The binder covers a mixed surface on its target, an HpcH/HpaI aldolase/citrate lyase domain-containing protein from Actinomycetes. An exposed β-strand edge offers backbone hydrogen bonds, and the helix and loop beside it present a largely hydrophobic patch.

Target: MNALDGPWLEADLKALTALPGLSGLRLPKVTSPADVVRVAERAAPTEGGTRAEGGAIPLHALLETALGVEQAFAIASAHPDVRGVSLGETDLRADLGVREDAGLDWSRARVVVAARAARLPPPTQSIHPDIRDLEGLAASCARGRALGFLGRAAIHPRQLPVIERAYLPTPQEIATAEEIVKAAARDPGAQALPDGRFIDTAVVTGAQRTLALARRLN

Starting binder, a 90-residue minibinder: MIIKFKLDDEDKEIDLGDEPFGSGSVIALSDDGDKGVALEAARQGNQVTITISREDRETEERDPHLELFLDVPADQKEITVTLNKQAFLS

Here is the predicted structure of the unmutated complex.
């Protein structure tokens, strides 16, 4: 029995959602869309009740079982108050019985697809528990970025510069994005850069997002 | 800032200090001591994260865990969180 099915939901959720400044809940071990709907309905404010603008508390579903991963899209799209999904790799590793890190790659990709299909932001990566292993953290962030994750929670201040650097666009990516946006602005019908690289609306949109991210983090 | 936890008839606290970054943890044990509610809090600027978990005392495994995200004013001195310990550990 997980916390979402336990008696605490009726006893505590109302008091927790009334906390001043509450801006979100991350729900453990979500396995069905009904789990998040139940929480959303019980957390719903009466008018003037909760802290969330628009009256709703953002819910973030933590997927850490095979069943949760299998139902990732249904969970991610279950209710308008679901604002994110993330993967709990420690518990998922145990539930799947995988022995190598690569055994989680399908689940990682599944959660990214489910979040994007539900029009949610890309998920954040799971924490890196060894706070002294900054080289492993950097490598792990690079793999997560390549898989479509965006951002990662730090569990120690020394991790922050490594995580931030890993999720910034490279100078080459920024330069390419600037070239694409400049070409599109100069010649709105352009199908390619002068060197032959392809551009279209999706390519231009991606370049604009890259530049927006670079400006936020500088 | 002080995070106060009221757990049935028991009180726990985490002192995050007055700096813009701080963290702490505390545990509230079941009556027979074989389980506990693990309580963690961390502050980064105006953001506070509180994590509430069930811990098995023999293995020290923490599962499941609930996270609360709070945006608080810089001058917030105290936050009180009330939990039903027996219900959470059941």
């Amino acid at each position: 029995m997980n916390a979402l099915d336990g008696p605490w939901l009726e006893a505590d959720l109302k008091a927790l959602t009334a906390l001043p400044g509450l801006s979100g809940l991350r729900l453990p071990k979500v396995t069905s869309p009904a789990d998040v709907v139940r929480v959303a309905e019980r957390a719903a404010p009466t008018e003037g009740g909760t802290r969330a603008e628009g009256g709703a508390i953002p819910l973030h579903a933590l997927l850490e079982t095979a069943l949760g991963v299998e139902q990732a899209f249904a969970i991610a799209s279950a209710h308008p108050d679901v604002r994110g999904v993330s993967l709990g790799e420690t518990d998922l590793r145990a539930d799947l019985g995988v022995r190598e890190d690569a055994g989680l790659d399908w689940s990682r990709a599944r959660v990214v697809v489910a979040a994007r299909a539900a029009r949610l932001p890309p998920p954040t990566q799971s924490i890196h528990p060894d706070i002294r292993d900054l080289e492993g953290l950097a490598a792990s962030c690079a793999r997560g970025r390549a898989l479509g994750f965006l951002g990662r929670a730090a569990i120690h201040p020394r991790q922050l510069p490594v995580i931030e650097r890993a999720y910034l666009p490279t100078p080459q990516e920024i330069a390419t994005a600037e070239e694409i946006v400049k070409a599109a602005a100069r010649d709105p019908g352009a199908q390619a850069l002068p060197d032959g690289r392809f551009i279209d609306t999706a390519v231009v949109t991606g370049a604009q997002r890259t530049l927006a991210l670079a400006r936020r983090l500088n | 800032m002080i995070i106060k936890f009221k757990l049935d008839d028991e009180d726990k606290e985490i002192d995050l200090g007055d700096e813009p970054f701080g963290s702490g943890s505390v545990i509230a044990l079941s009556d027979d001591g074989d389980k506990g509610v693990a309580l963690e809090a961390a502050r980064q600027g105006n953001q506070v994260t509180i994590t509430i978990s069930r811990e098995d005392r023999e293995t020290e495994e923490r599962d499941p865990h609930l996270e609360l995200f709070l945006d608080v004013p810089a001058d917030q001195k105290e936050i009180t969180v009330t939990l039903n310990k027996q219900a959470f550990l059941s």

Binder residues E67, F69 and D71 pair through their backbones with the target stretch from G21 to R26. Binder L68, L70, V81 and L83 cover target L16, L19 and L22, while binder A87 and F88 rest against target W8. All structures and binding effects here come from modelling and are not experimental results.

Substitutions are always in the binder. Each mutant is built from and compared with the reference, the best design so far, initially the starting binder.

## Mutant 1: Q44N/E55M/L70F

Q44N/E55M/L70F is predicted to impair binding. Binder positions 44 and 55 have little contact with the target. F70 keeps the leucine's contacts with target L19 and L22 and adds G21, but binder V81 and L83 lose hold of target L19 and L16. The larger ring may crowd its neighbours, though the other substitutions could contribute.

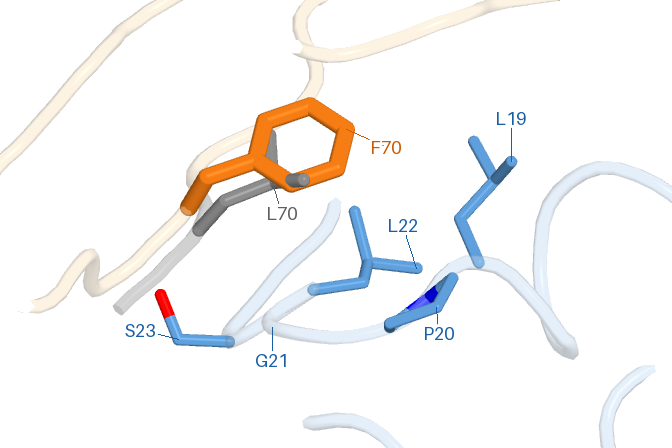
L70F near target L19, G21 and L22, with the old side chain gray, the new one orange and target residues blue. Each close-up shows one of several predicted models, with close polar atoms joined by dashes; the discussion ignores those that don't recur across predictions.

## Mutant 2: L70P/L83K/F88I

L70P/L83K/F88I is predicted to impair binding severely, leaving no reliable placement for the binder. The original side chains cover target L19 and L22, L16, and W8, respectively. Proline disrupts strands, lysine brings charge to a nonpolar patch, and isoleucine removes an aromatic ring; any could be responsible.

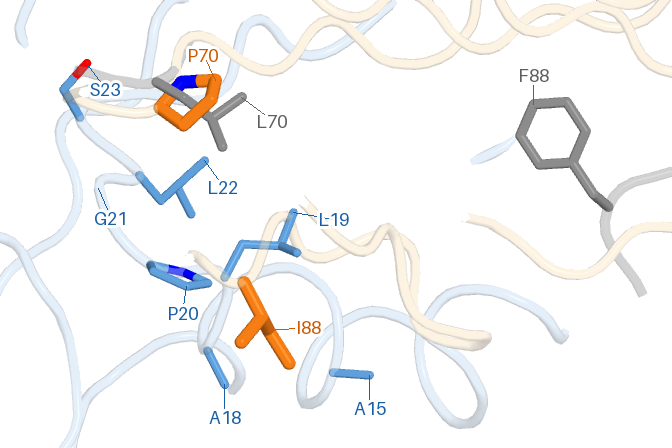
L70P and F88I overlaid on the reference pose, with target L19 and L22 among the residues drawn.

## Mutant 3: L68F/F69R/N84M

A large impairment of binding is predicted for L68F/F69R/N84M. Binder F68 extends from target L16 to L22 and L25, and M84 keeps the backbone hydrogen bond to target D12. Binder R69 preserves the strand pairing but loses the phenylalanine's packing against target R26 and H60. Placing a positive charge beside R26 is a plausible cost, although it is not tested alone.

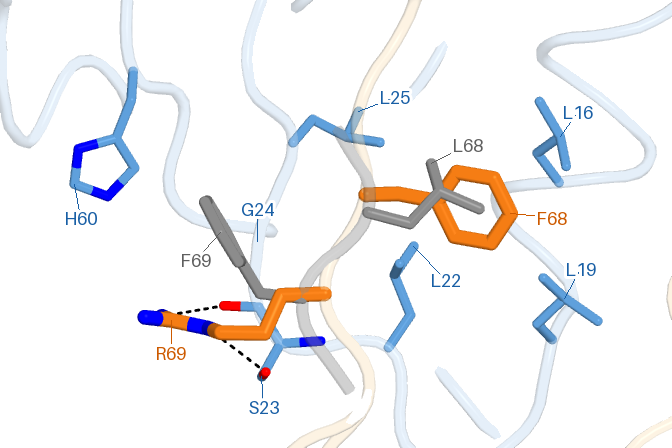
F69R and L68F with target L16, L22, G24, L25 and H60.

## Mutant 4: L66K

L66K alone is predicted to impair binding greatly, and the complex can no longer be modelled with confidence. Binder L66 only grazes target L16, R26, L27 and P28. Lysine probably puts a charge where water cannot easily reach it, so a lightly contacting position can still be demanding.

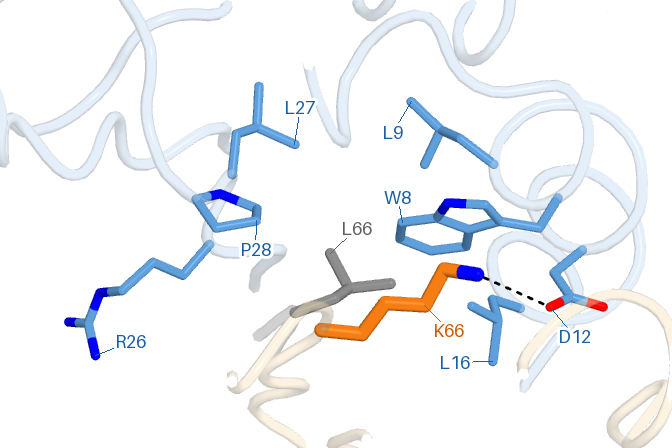
L66K with target W8, L16, R26, L27 and P28.

## Mutant 5: T80V

T80V leaves predicted binding essentially unchanged. Threonine and valine have similar branched shapes, and both merely brush target L19. The reference is retained.

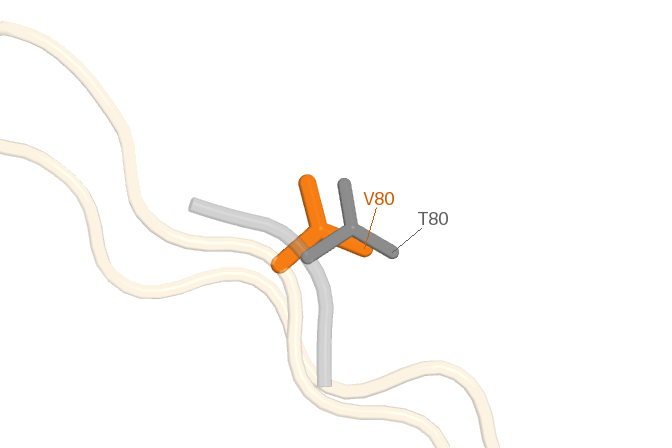
T80V, with no target residue near enough to be drawn.

## Mutant 6: D63Y

With D63Y, predicted binding stays about the same. Binder D63 forms a salt bridge with target K29 but also lies near the like charge of target D91. Tyrosine makes no lasting contact, so an attraction and a repulsion disappear together and may cancel.

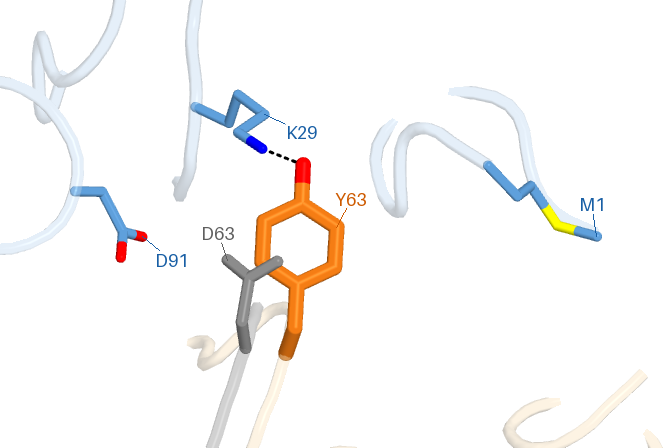
D63Y with target M1, K29 and D91.

## Mutant 7: P64F/F69H/L70Q

P64F/F69H/L70Q is predicted to impair binding sharply, and no dependable bound arrangement emerges. In the reference, binder P64 meets target P28, F69 lies over target G24, R26 and H60, and L70 covers target L19 and L22. Making both strand positions more polar may weaken this packing, but the bulk added at 64 is also a candidate.

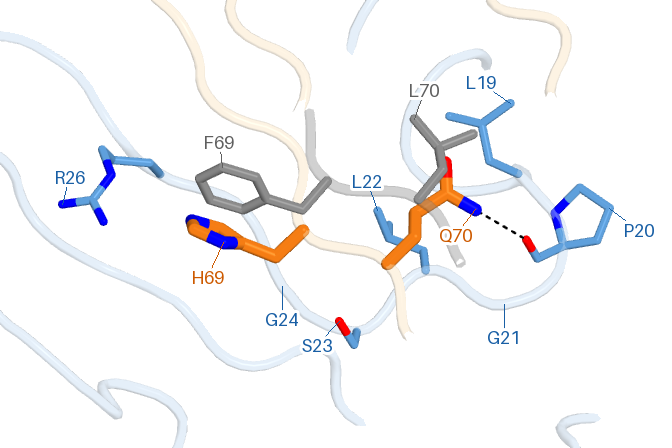
F69H and L70Q with target L19, L22, G24 and R26.

## Mutant 8: L83R

The single substitution L83R is predicted to impair binding strongly. Arginine trades the leucine's contact with target L16 for a salt bridge with target D12. Binder N84 loses its backbone hydrogen bond to D12, and binder D63 its bridge to target K29. The new ion pair appears to be poor compensation for the hydrophobic contact and hydrogen bond it displaces.

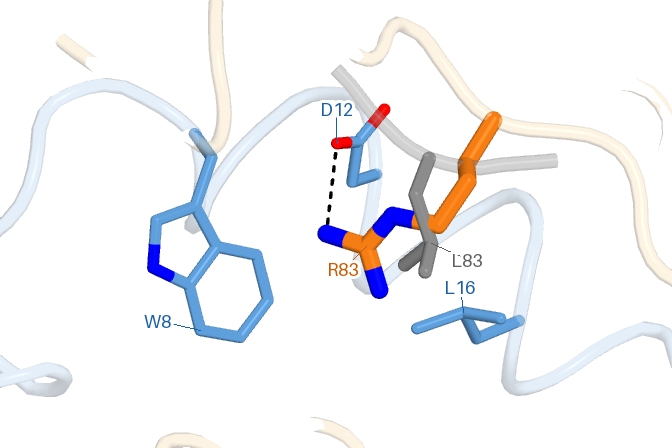
L83R with target W8, D12 and L16.

## Mutant 9: N84H/A87I/S90D

N84H/A87I/S90D is predicted to impair binding. Binder H84 adds packing against target W8 and D12 and a side-chain hydrogen bond to D12, while I87 reaches beyond W8 to target L9 and D12. However, binder F88 leaves W8, and D90 lacks the serine's faint contact with target P7. A longer set of contacts need not mean a better fit.

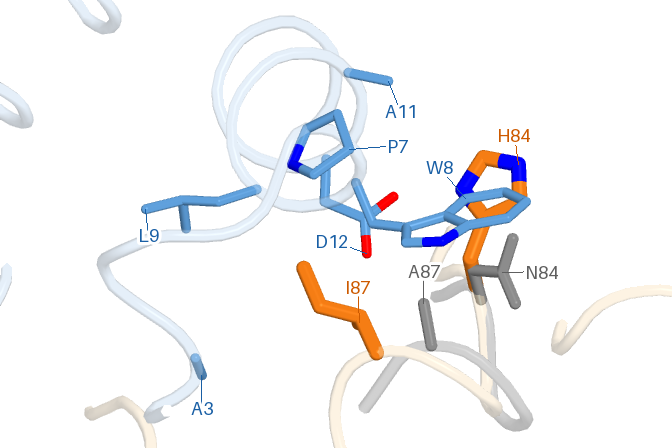
A87I and N84H with target P7, W8, L9 and D12.

## Mutant 10: E67I/L70R/N84A

For E67I/L70R/N84A, the models predict severely impaired binding and cannot settle on a complex. Isoleucine cannot form the salt bridge from binder E67 to target R26, arginine puts a charge at the position facing target L19 and L22, and alanine shortens the residue beside target D12. Every mutant that replaces L70 has fared poorly, but always with other substitutions present.

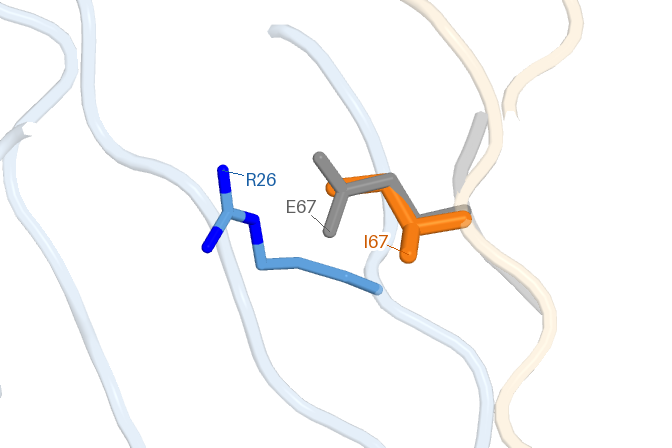
E67I overlaid on the reference pose beside target R26.

## Mutant 11: L68M

L68M has no appreciable effect on predicted binding. Methionine keeps the contact with target L16 and also reaches L19, L22 and L25. The patch seems to accept either aliphatic side chain without rewarding the extra reach, and leucine stays.

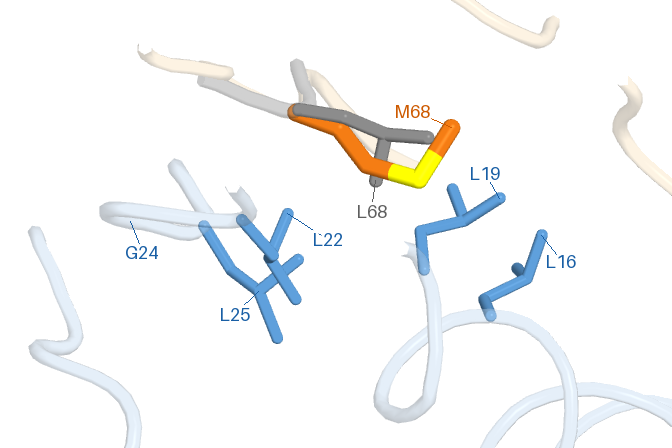
L68M with target L16, L19, L22 and L25.

## Mutant 12: R54E/E67K/F69V

R54E/E67K/F69V is predicted to impair binding heavily, with no trustworthy model of the bound state. Binder R54 only skims target M1. E67K reverses the charge facing target R26, and F69V shortens the side chain covering target G24, R26 and H60. Their separate effects cannot be read from this mutant.

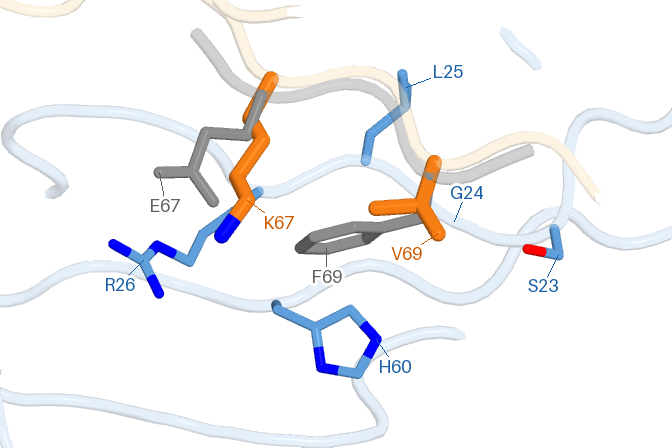
F69V and E67K overlaid on the reference pose with target G24, R26 and H60.

## Mutant 13: N84H

N84H by itself is predicted to leave binding about level. As in mutant 9, histidine gains contacts with target W8 and D12, including the extra hydrogen bond, while binder F88 leaves W8. The earlier impairment therefore probably involves A87I or S90D, separately or in combination with the other substitutions.

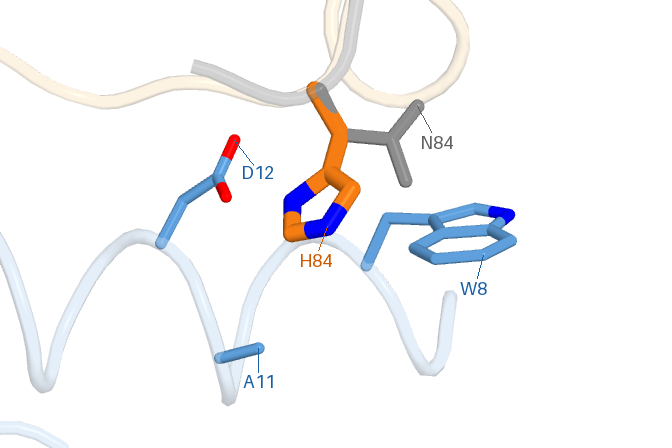
N84H with target W8, A11 and D12.

## Mutant 14: E67R

Predicted binding hardly changes with E67R. The salt bridge to target R26 becomes a pairing of like charges, yet the backbone hydrogen bonding and packing with R26 persist. The bridge appears dispensable, so its loss alone is unlikely to explain mutants 10 and 12. The starting binder remains the reference.

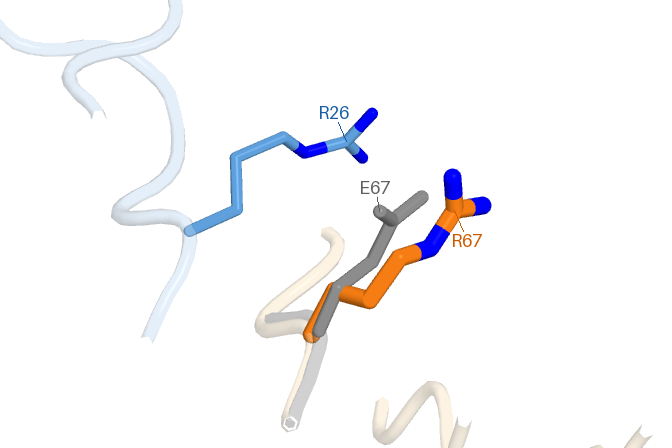
E67R beside target R26.

## Mutant 15: P64T/F69L/I79L

P64T/F69L/I79L is predicted to improve binding. Binder T64 still meets target P28, L69 keeps the strand pairing and the contacts with target G24, R26 and H60, and L79 just reaches target P20. Binder H65, L68 and L70 gain contacts with target W8, L22 and G21, respectively.

Replacing proline may let the strand settle, or leucine may fit better at 69, but no substitution can be credited individually. All three are carried into the new reference.

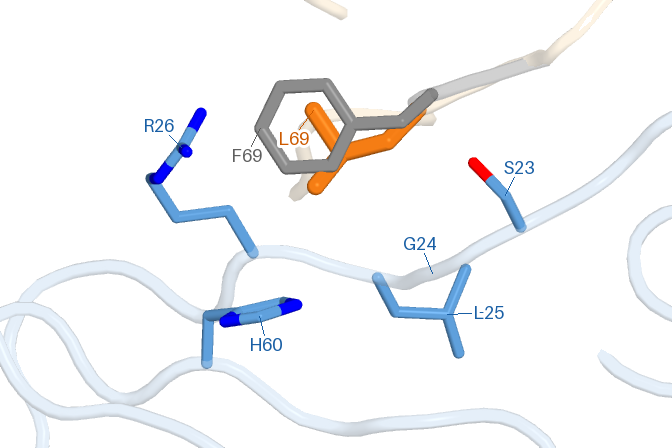
F69L with target S23, G24, R26 and H60.

## Mutant 16: L66W

L66W is predicted to impair binding. In the new reference, binder L66 sits against target W8 and L25. Tryptophan also reaches target A3, L4, L9, L27 and P28, but binder T64 loses target P28 and binder H65 loses target A3 and W8. The ring seems to displace its neighbours. Together with L66K, this suggests a site suited to a nonpolar side chain of moderate size.

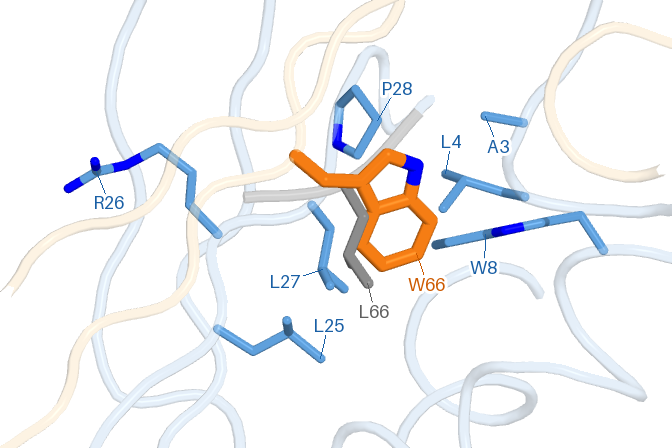
L66W with target A3, L4, W8, L25 and P28.

## Mutant 17: L79A

L79A makes little difference to predicted binding and is not kept. Alanine gives up the leucine's marginal contact with target P20. That contact is therefore unlikely to account for the gain in mutant 15.

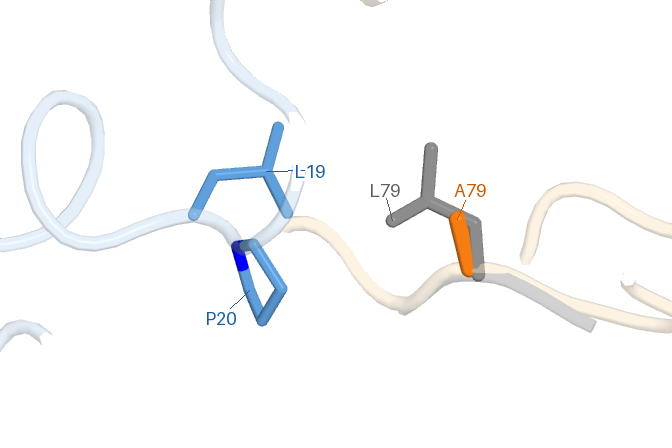
L79A with target L19 and P20.

## Mutant 18: N84T

N84T is predicted to improve binding and is carried forward. Threonine retains the backbone hydrogen bond to target D12 and adds one from its side chain. Binder A87 and S90 now meet target P7, although binder H65 and L66 lose target A3 and L25.

Histidine also bonded to D12, in the earlier reference, without a predicted gain. Threonine's advantage may be that it supplies the bond compactly, leaving room for binder F88 against target W8.

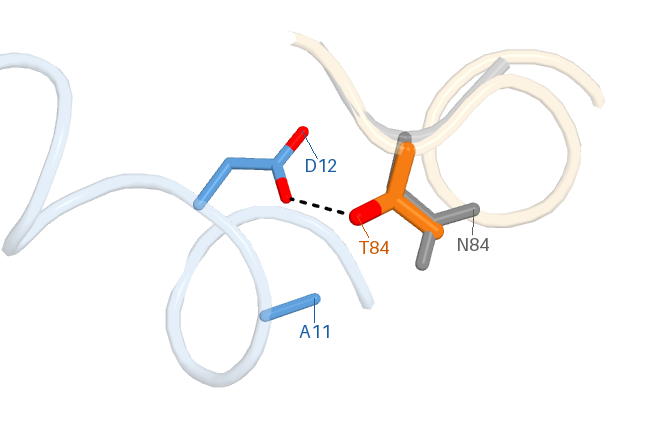
N84T with target A11 and D12.

## The final design

The best design overall is P64T/F69L/I79L/N84T. It is predicted to bind far better than the starting binder, and its interface is modelled with confidence.

Final binder: MIIKFKLDDEDKEIDLGDEPFGSGSVIALSDDGDKGVALEAARQGNQVTITISREDRETEERDTHLELLLDVPADQKELTVTLTKQAFLS

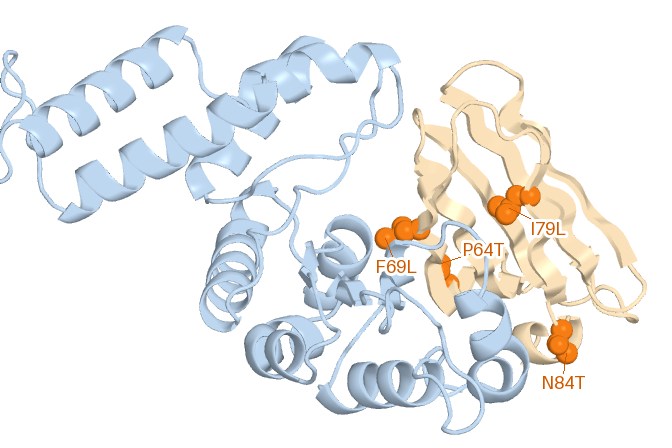
The final complex, with the target pale blue, the binder pale orange and the substituted side chains as orange spheres.

## What the target wants

The predictions favor a binder strand that pairs with target G21 to R26 through the backbones of positions 67, 69 and 71, supported by nonpolar side chains of moderate size. Leucine suits binder 66 against target W8, 68 and 70 against target L16 and L22, 69 over target G24 and H60, and 83 against target L16. Methionine is tolerated at 68. The evidence for 69 and 70 is less direct, since it comes from combined substitutions.

Along the target helix, the models favor a small hydrogen-bonding residue, threonine, at binder 84 beside target D12. The final design also keeps binder V81 against target L19 and binder A87 and F88 against target W8, and places binder T64 by target P28. Binder positions 63, 67, 79 and 80 tolerate the single substitutions tried, and neither starting salt bridge appears essential.

The predictions argue most clearly against positive charge at binder 66 or 83 and a large ring at 66, and more tentatively against polar residues at 69 and 70. They disfavor added contacts that come at the expense of the neighbouring hydrophobic packing.